Target, a bacterial DUF4202 domain-containing protein: MTSSDPDRERLTAAYVAIDAANAEDPRREAGAGGEELPRELLYGRRMTAWLERLYPEAGTALRLAARAQHIRRWEIPRRDYPDGRTGYLRWRRELQRRHAGHAAAILAGVGYPPETIERVRALLQKQGAGRDPDVARLEDAICLVFLESELTAFVARHPSEKIVEILRKTWVKMTPVGQAAARRLALPEPLGDLLAEALGEAGLASASPEGSNSPGLELPAMRANDKC

Starting minibinder: MKIKDLSKEDKELYLEIIKIYLELREEGLSDKEAKKQGKAEIINRYGVDDNKEMTDFFKKTYDDYLEAYENGEFDLNQ

Backbone model:
Amino acid sequence: MTSSDPDRERLTAAYVAIDAANAEDPRREAGAGGEELPRELLYGRRMTAWLERLYPEAGTALRLAARAQHIRRWEIPRRDYPDGRTGYLRWRRELQRRHAGHAAAILAGVGYPPETIERVRALLQKQGAGRDPDVARLEDAICLVFLESELTAFVARHPSEKIVEILRKTWVKMTPVGQAAARRLALPEPLGDLLAEALGEAGLASASPEGSNSPGLELPAMRANDKC
Amino acid sequence: MKIKDLSKEDKELYLEIIKIYLELREEGLSDKEAKKQGKAEIINRYGVDDNKEMTDFFKKTYDDYLEAYENGEFDLNQ
């Protein structure tokens, strides 16, 4: 939605600053060209790419929230907090506080007004989920990054019926726009067949991977670590 | 349950749940609709769909805290 050079320059400066923060992630992951990149840097770029594909008219605050979604996330690992509900709640609240603080500092530094910064903070915290269309658009991008770039690692560690359950849960979180984009993904096998199974669309040739009649199993808390 | 006995983190969650419920009622949702929508919003903010234990915790906590609010256990007006 940026239509002037000054607005685009400020957005670019914000992206550069967010990327610089995430470039400090000591964890590495292979990008599309095969190069190893800091994991949270790559995540922010994937979020921007998906948001641009789904919602090219996205406003500035939504674009900023997508890029900053996991800003400096590695600094607040779940393992530093006690197991159980109290530790989980403390961890999630600290994540929210630190993400909002980092994002606010960067955005103020590049000259965004307080109302834009507060809008970004609200989006990062998913305030108004189910009511705010921008939270739904952000969720679409989150789900598509997961499906395209992260789900394959789960396939190696979990039975097929668990992957089908994950796909069903991910599918229902997306808007029709996100779902249409998910259908067009070129998912590597067996994910394409598993998605068809999750949607009740398995053809005769793709019927029943081994173990498909079992109830889905609970996943470890990996999504909580990856989403915030 | 008594609000004064909650940890800082749980008091903050209680207030967040009540705020969401009241905002939804102000937007015109019925009591039943606001309860259902607010539970979904809390689960989206904090829940982990792939962690049944935590999701069940937030579902139950939402119900318990809203019930406490309805029973007058919120002490802002004392």

All structures and outcomes here come from computational prediction, and real binding may differ.

## Mutant 1: E16→D

Q: Binder E16, in helix 1, forms a salt bridge with target R93. Is predicted binding better after E16→D, or not?

A: Not better; it is about unchanged. D16 still pairs with R93, so this site seems to accept either length of acid. The starting design remains the parent, the best design so far, on which the next mutation is made.

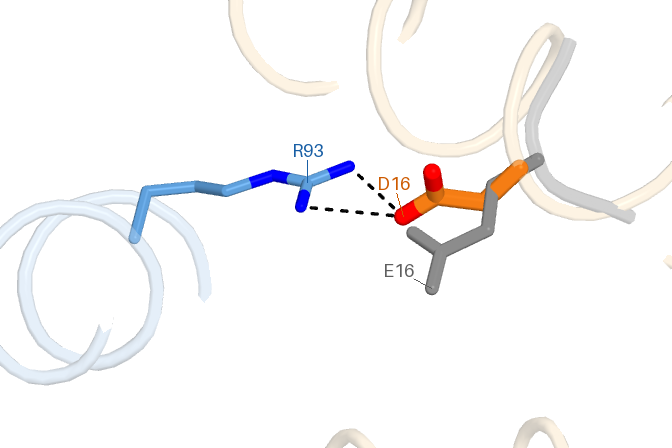
E16→D beside target R93, with the old side chain gray, the new one orange and target residues blue. Throughout, dashed lines are the polar contacts of just the one model drawn; the description keeps to bonds found in a majority of the models.

## Mutant 2: N44→T

Q: Binder N44, in helix 2, rests against A129 in a target loop. What does N44→T do to predicted affinity?

A: It raises it greatly, and this mutant becomes the parent. T44 still lies against A129, while the binder shifts on the target. Threonine's compact, partly nonpolar side chain may fit this loop better, though the contacts alone do not explain so large a gain.

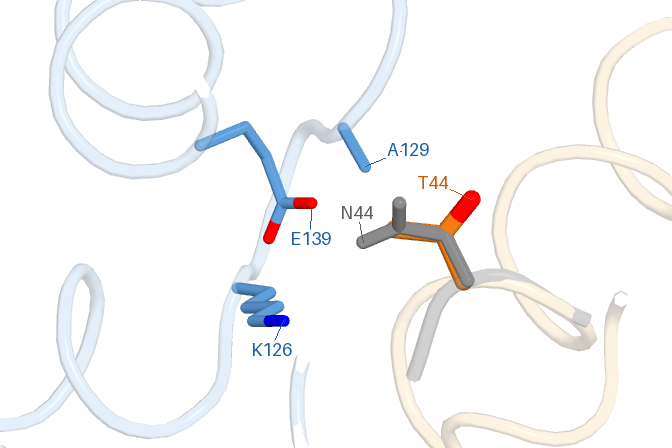
N44→T with target K126, A129 and E139.

## Mutant 3: Y46→L

Q: Binder Y46, in helix 2, lies against target L89, R92 and R93, and hydrogen-bonds to R93 and, through backbone, to Y88. Does the Y46→L mutant retain less predicted affinity than the parent?

A: Yes, far less, and it is discarded. The model cannot place this binder reliably, so there are no new contacts to interpret. Leucine lacks tyrosine's ring and hydroxyl, which may matter in this particular parent.

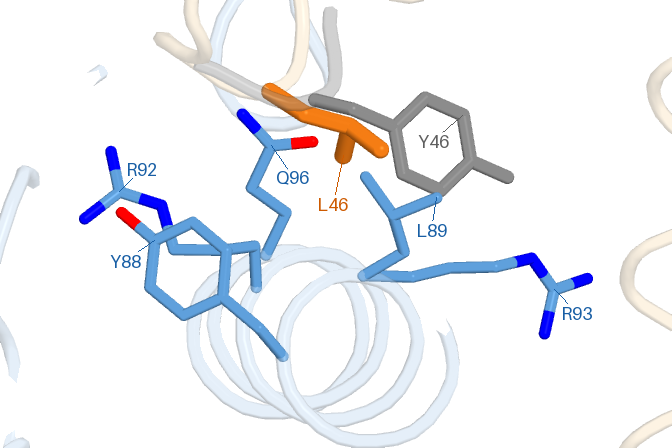
Y46→L with target Y88, L89, R92, R93 and Q96.

## Mutant 4: D49→I

Q: Binder D49, in the loop after helix 2, sits against target K173 and forms a salt bridge with it. Relative to the parent, is D49→I predicted to bind more tightly or more loosely?

A: Much more loosely, so D49 stays. I49 still touches K173 but cannot pair with its charge, and binder E23 loses its salt bridge to target R131. A branched hydrophobic residue is probably a poor match for this loop and its charged surroundings.

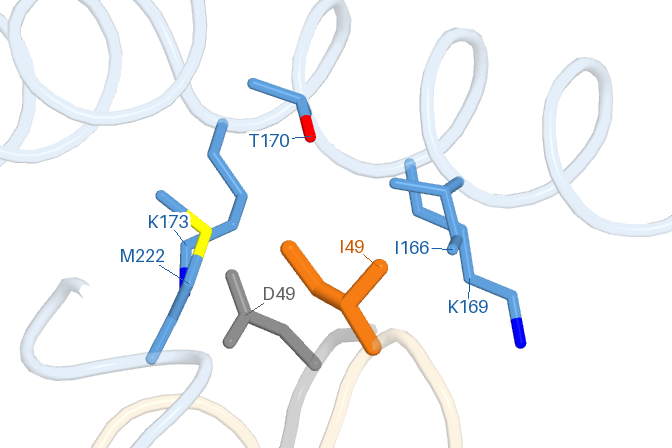
D49→I with target I166, K169, T170, K173 and M222, the old binder overlaid on the new pose.

## Mutant 5: V48→A

Q: Binder V48, in the same loop, leans on target Y88. Could V48→A cost the binder some of its modelled grip?

A: No, the modelled grip tightens, and V48→A is carried forward with N44→T. A48 only grazes Y88, but binder G47 gains a backbone hydrogen bond to that tyrosine, and binder F57 reaches target L89. Removing bulk may let the neighbouring residues settle closer, outweighing losses such as the salt bridge from binder D10 to target R85.

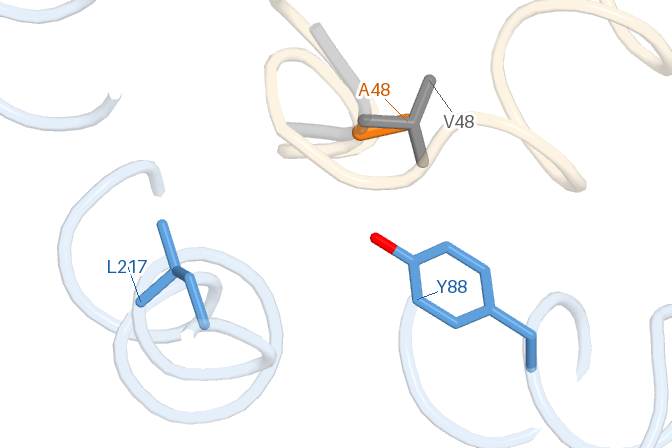
V48→A with target Y88 and L217.

## Mutant 6: L13→S

Q: Binder L13, in helix 1, makes a hydrophobic contact with target L89. Is binding expected to be better after L13→S, or not?

A: Not. It is predicted to be worse, and L13 stays. S13 gives up L89 and hydrogen-bonds to target R93 instead. That bond, which must compete with water, probably does not repay the loss of leucine against leucine.

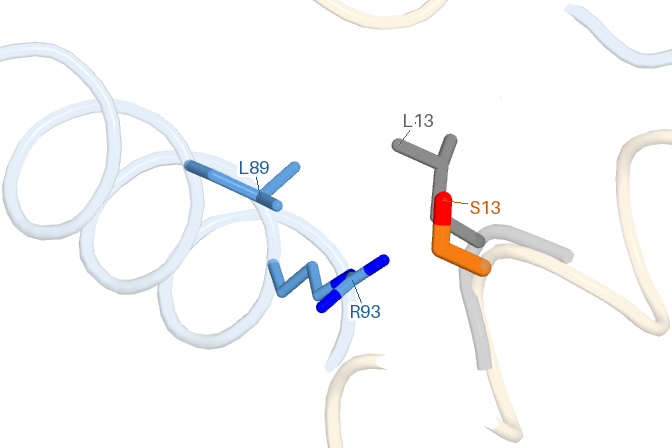
L13→S with target L89 and R93.

## Mutant 7: D49→E

Q: Binder D49 still touches target K173 and pairs with its charge. What does D49→E do to computed affinity?

A: It leaves it about unchanged, so the parent stands. E49 makes no persistent contact with the target, which suggests the K173 salt bridge is dispensable. Isoleucine's poor showing here may therefore reflect a preference for an acidic or polar residue more than the loss of that one pairing.

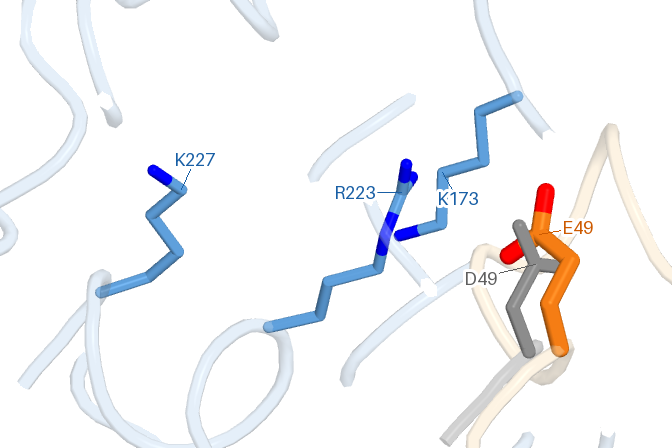
D49→E with target K173, R223 and K227.

## Mutant 8: F57→V

Q: Binder F57, in helix 3, lies against target R85 and L89. Does the F57→V mutant retain less predicted affinity than the parent?

A: Yes, it retains less, and F57 is kept. V57 touches R85 but not L89, and the binder moves, with its D10 picking up target R85 and T86. Valine probably offers too little surface to replace a flat ring beside the long arginine side chain.

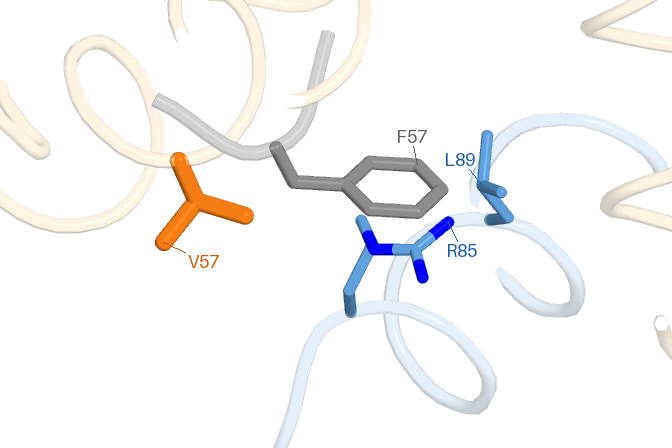
F57→V with target R85 and L89.

## Mutant 9: R45→D

Q: Binder R45, in helix 2, runs along target K126 and Q127, makes a backbone hydrogen bond to Q96, and sits near the like charge of R131. Is R45→D predicted to be a tighter or a looser binder than the parent?

A: Far looser, so R45 stays. No dependable arrangement of the complex emerges. Although an acid would remove the repulsion with R131, arginine's long reach along the target loop may be worth more, and aspartate also tends to weaken helices.

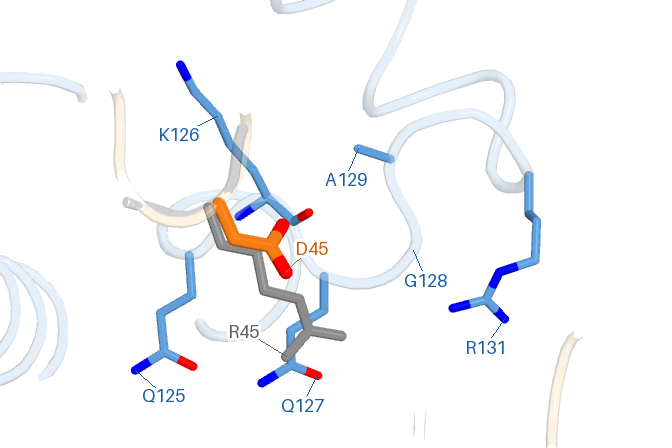
R45→D with target Q125, K126, Q127, G128, A129 and R131.

## Mutant 10: E27→A

Q: Binder E27, in helix 1, forms a salt bridge with target R131. Could E27→A weaken the modelled grip?

A: No, the modelled grip stays much as before, and the parent is retained. A27 has no lasting contact with the target. Binder E23 and E41 also pair with R131, which probably makes this acid redundant.

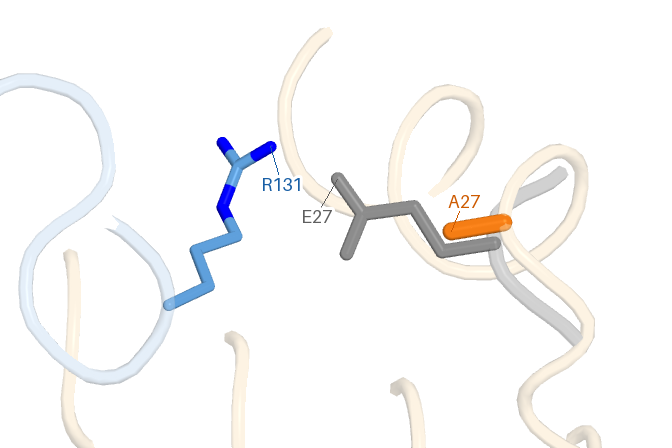
E27→A with target R131.

## Mutant 11: E23→R

Q: Binder E23, a helical turn from E27, is also salt-bridged to target R131. Is predicted binding better after E23→R, or not?

A: Not. It is far worse, and E23 stays. R23 merely brushes target G128, while binder L24 and E41 both lose their hold on R131. The new positive charge likely repels that arginine from the whole patch. This reversal does not tell us whether a neutral residue would be tolerated.

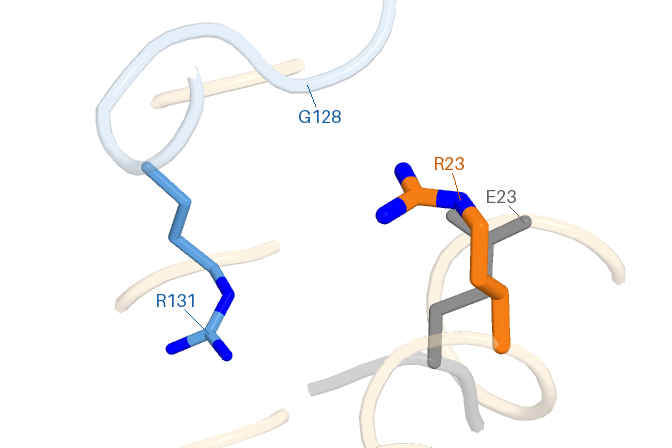
E23→R with target G128 and R131.

## Mutant 12: F57→Y

Q: The ring of binder F57 contacts target R85 and L89. What does F57→Y do to predicted affinity?

A: It leaves it essentially unchanged, so F57 remains. Like valine, tyrosine keeps R85 and loses L89, yet it carries no clear penalty. The comparison suggests that a large aromatic side chain matters more here than the L89 contact itself.

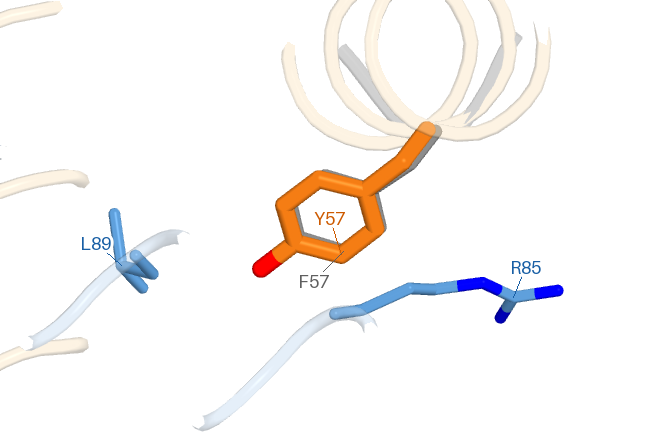
F57→Y with target R85 and L89.

## Mutant 13: Y46→L

Q: The parent now carries A48. Its Y46 lies against target L89, R92 and R93, hydrogen-bonds to R93, and makes backbone hydrogen bonds to Y88 and R92. Does Y46→L retain less predicted affinity than this parent?

A: No, it holds more, and becomes the new parent. L46 keeps only the backbone bonds, while binder E9 settles against target L89 and R93, and binder D10 regains target R85.

The same mutation fared far worse in mutant 3, whose parent differed only in having V48. Alanine there may give the binder room to adjust around leucine, although variability in the predictions could also contribute.

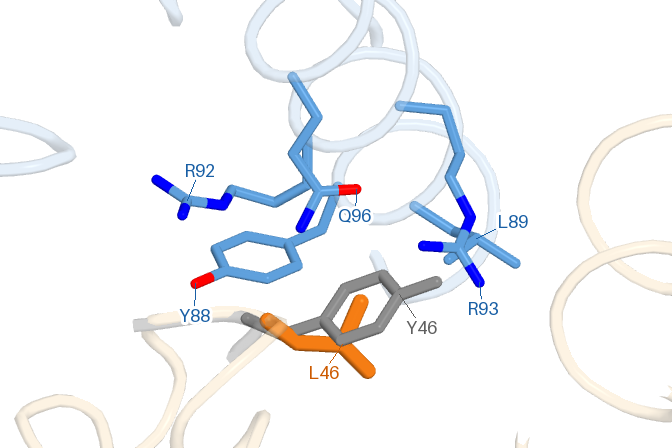
Y46→L with target Y88, L89, R92, R93 and Q96.

## Mutant 14: E9→M

Q: Binder E9, in helix 1, rests against target L89, R90 and R93, without a salt bridge in this parent. Is E9→M expected to make a tighter or a looser binder?

A: A much looser one, so E9 is kept. M9 touches the same residues, so the local contacts do not explain the drop. A negative charge near these arginines may help even without direct pairing. Farther away, binder E41 slips off target A129, and binder M54 off target R85.

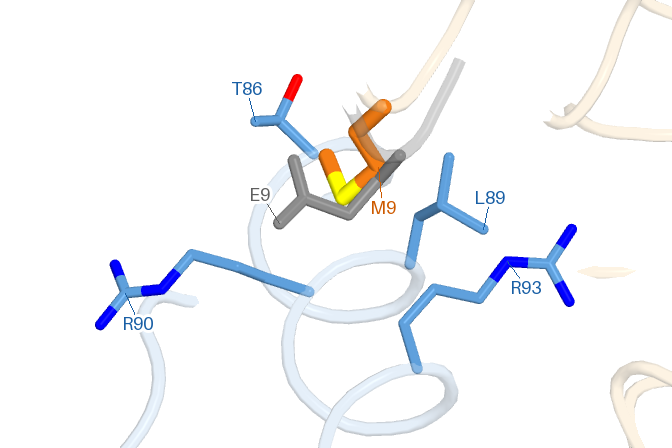
E9→M with target T86, L89, R90 and R93.

## Mutant 15: F58→I

Q: Binder F58, in helix 3, nestles against target R85, Y88 and L89. Could F58→I cost some of the modelled grip?

A: Yes, the modelled grip loosens, and the parent stands. I58 no longer contacts the target consistently, and binder L13 loses L89 as well. Binder L46 and A48 move against L89 and Y88, respectively, but apparently cannot replace the ring. Hydrophobic character alone seems insufficient without phenylalanine's reach.

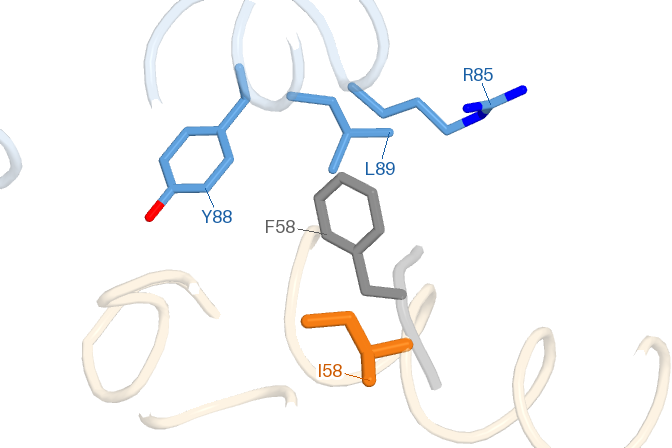
F58→I with target R85, Y88 and L89.

## What the target wants

The best design is mutant 13, which combines N44→T, V48→A and Y46→L and is predicted to bind far better than the starting design.

Its sequence: MKIKDLSKEDKELYLEIIKIYLELREEGLSDKEAKKQGKAEIITRLGADDNKEMTDFFKKTYDDYLEAYENGEFDLNQ

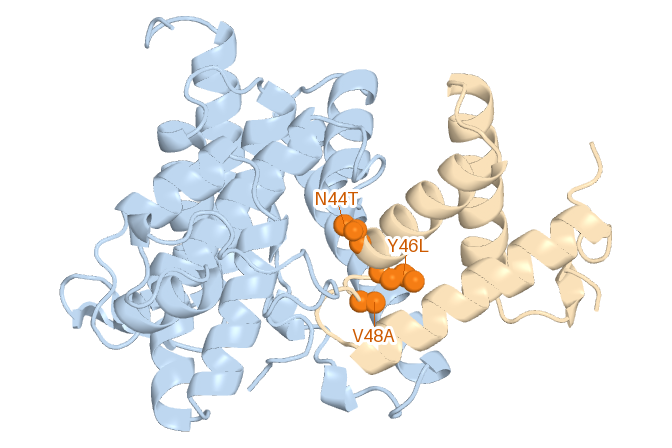
The final complex, with the target pale blue, the binder pale orange and side chains that differ from the start as orange spheres.

On the target helix bearing R85, Y88 and L89, the predictions favor substantial nonpolar side chains: leucine at binder position 13, phenylalanine at 58, and either phenylalanine or tyrosine at 57. Smaller replacements fare worse at each. Near Y88, they prefer a small alanine at binder position 48, and favor leucine at 46 only with that alanine present.

Along the target loop from K126 to A129, they favor threonine at binder position 44 and the long arginine at 45, where aspartate is best avoided despite the positive surroundings.

Elsewhere, the predictions favor acids facing the target's basic residues: binder E9 near R90 and R93, E23 near R131, and either acid at 16 near R93 and at 49 near K173. The salt bridge from binder E27 appears expendable. They disfavor arginine at 23 and the hydrophobic replacements tried at 9 and 49.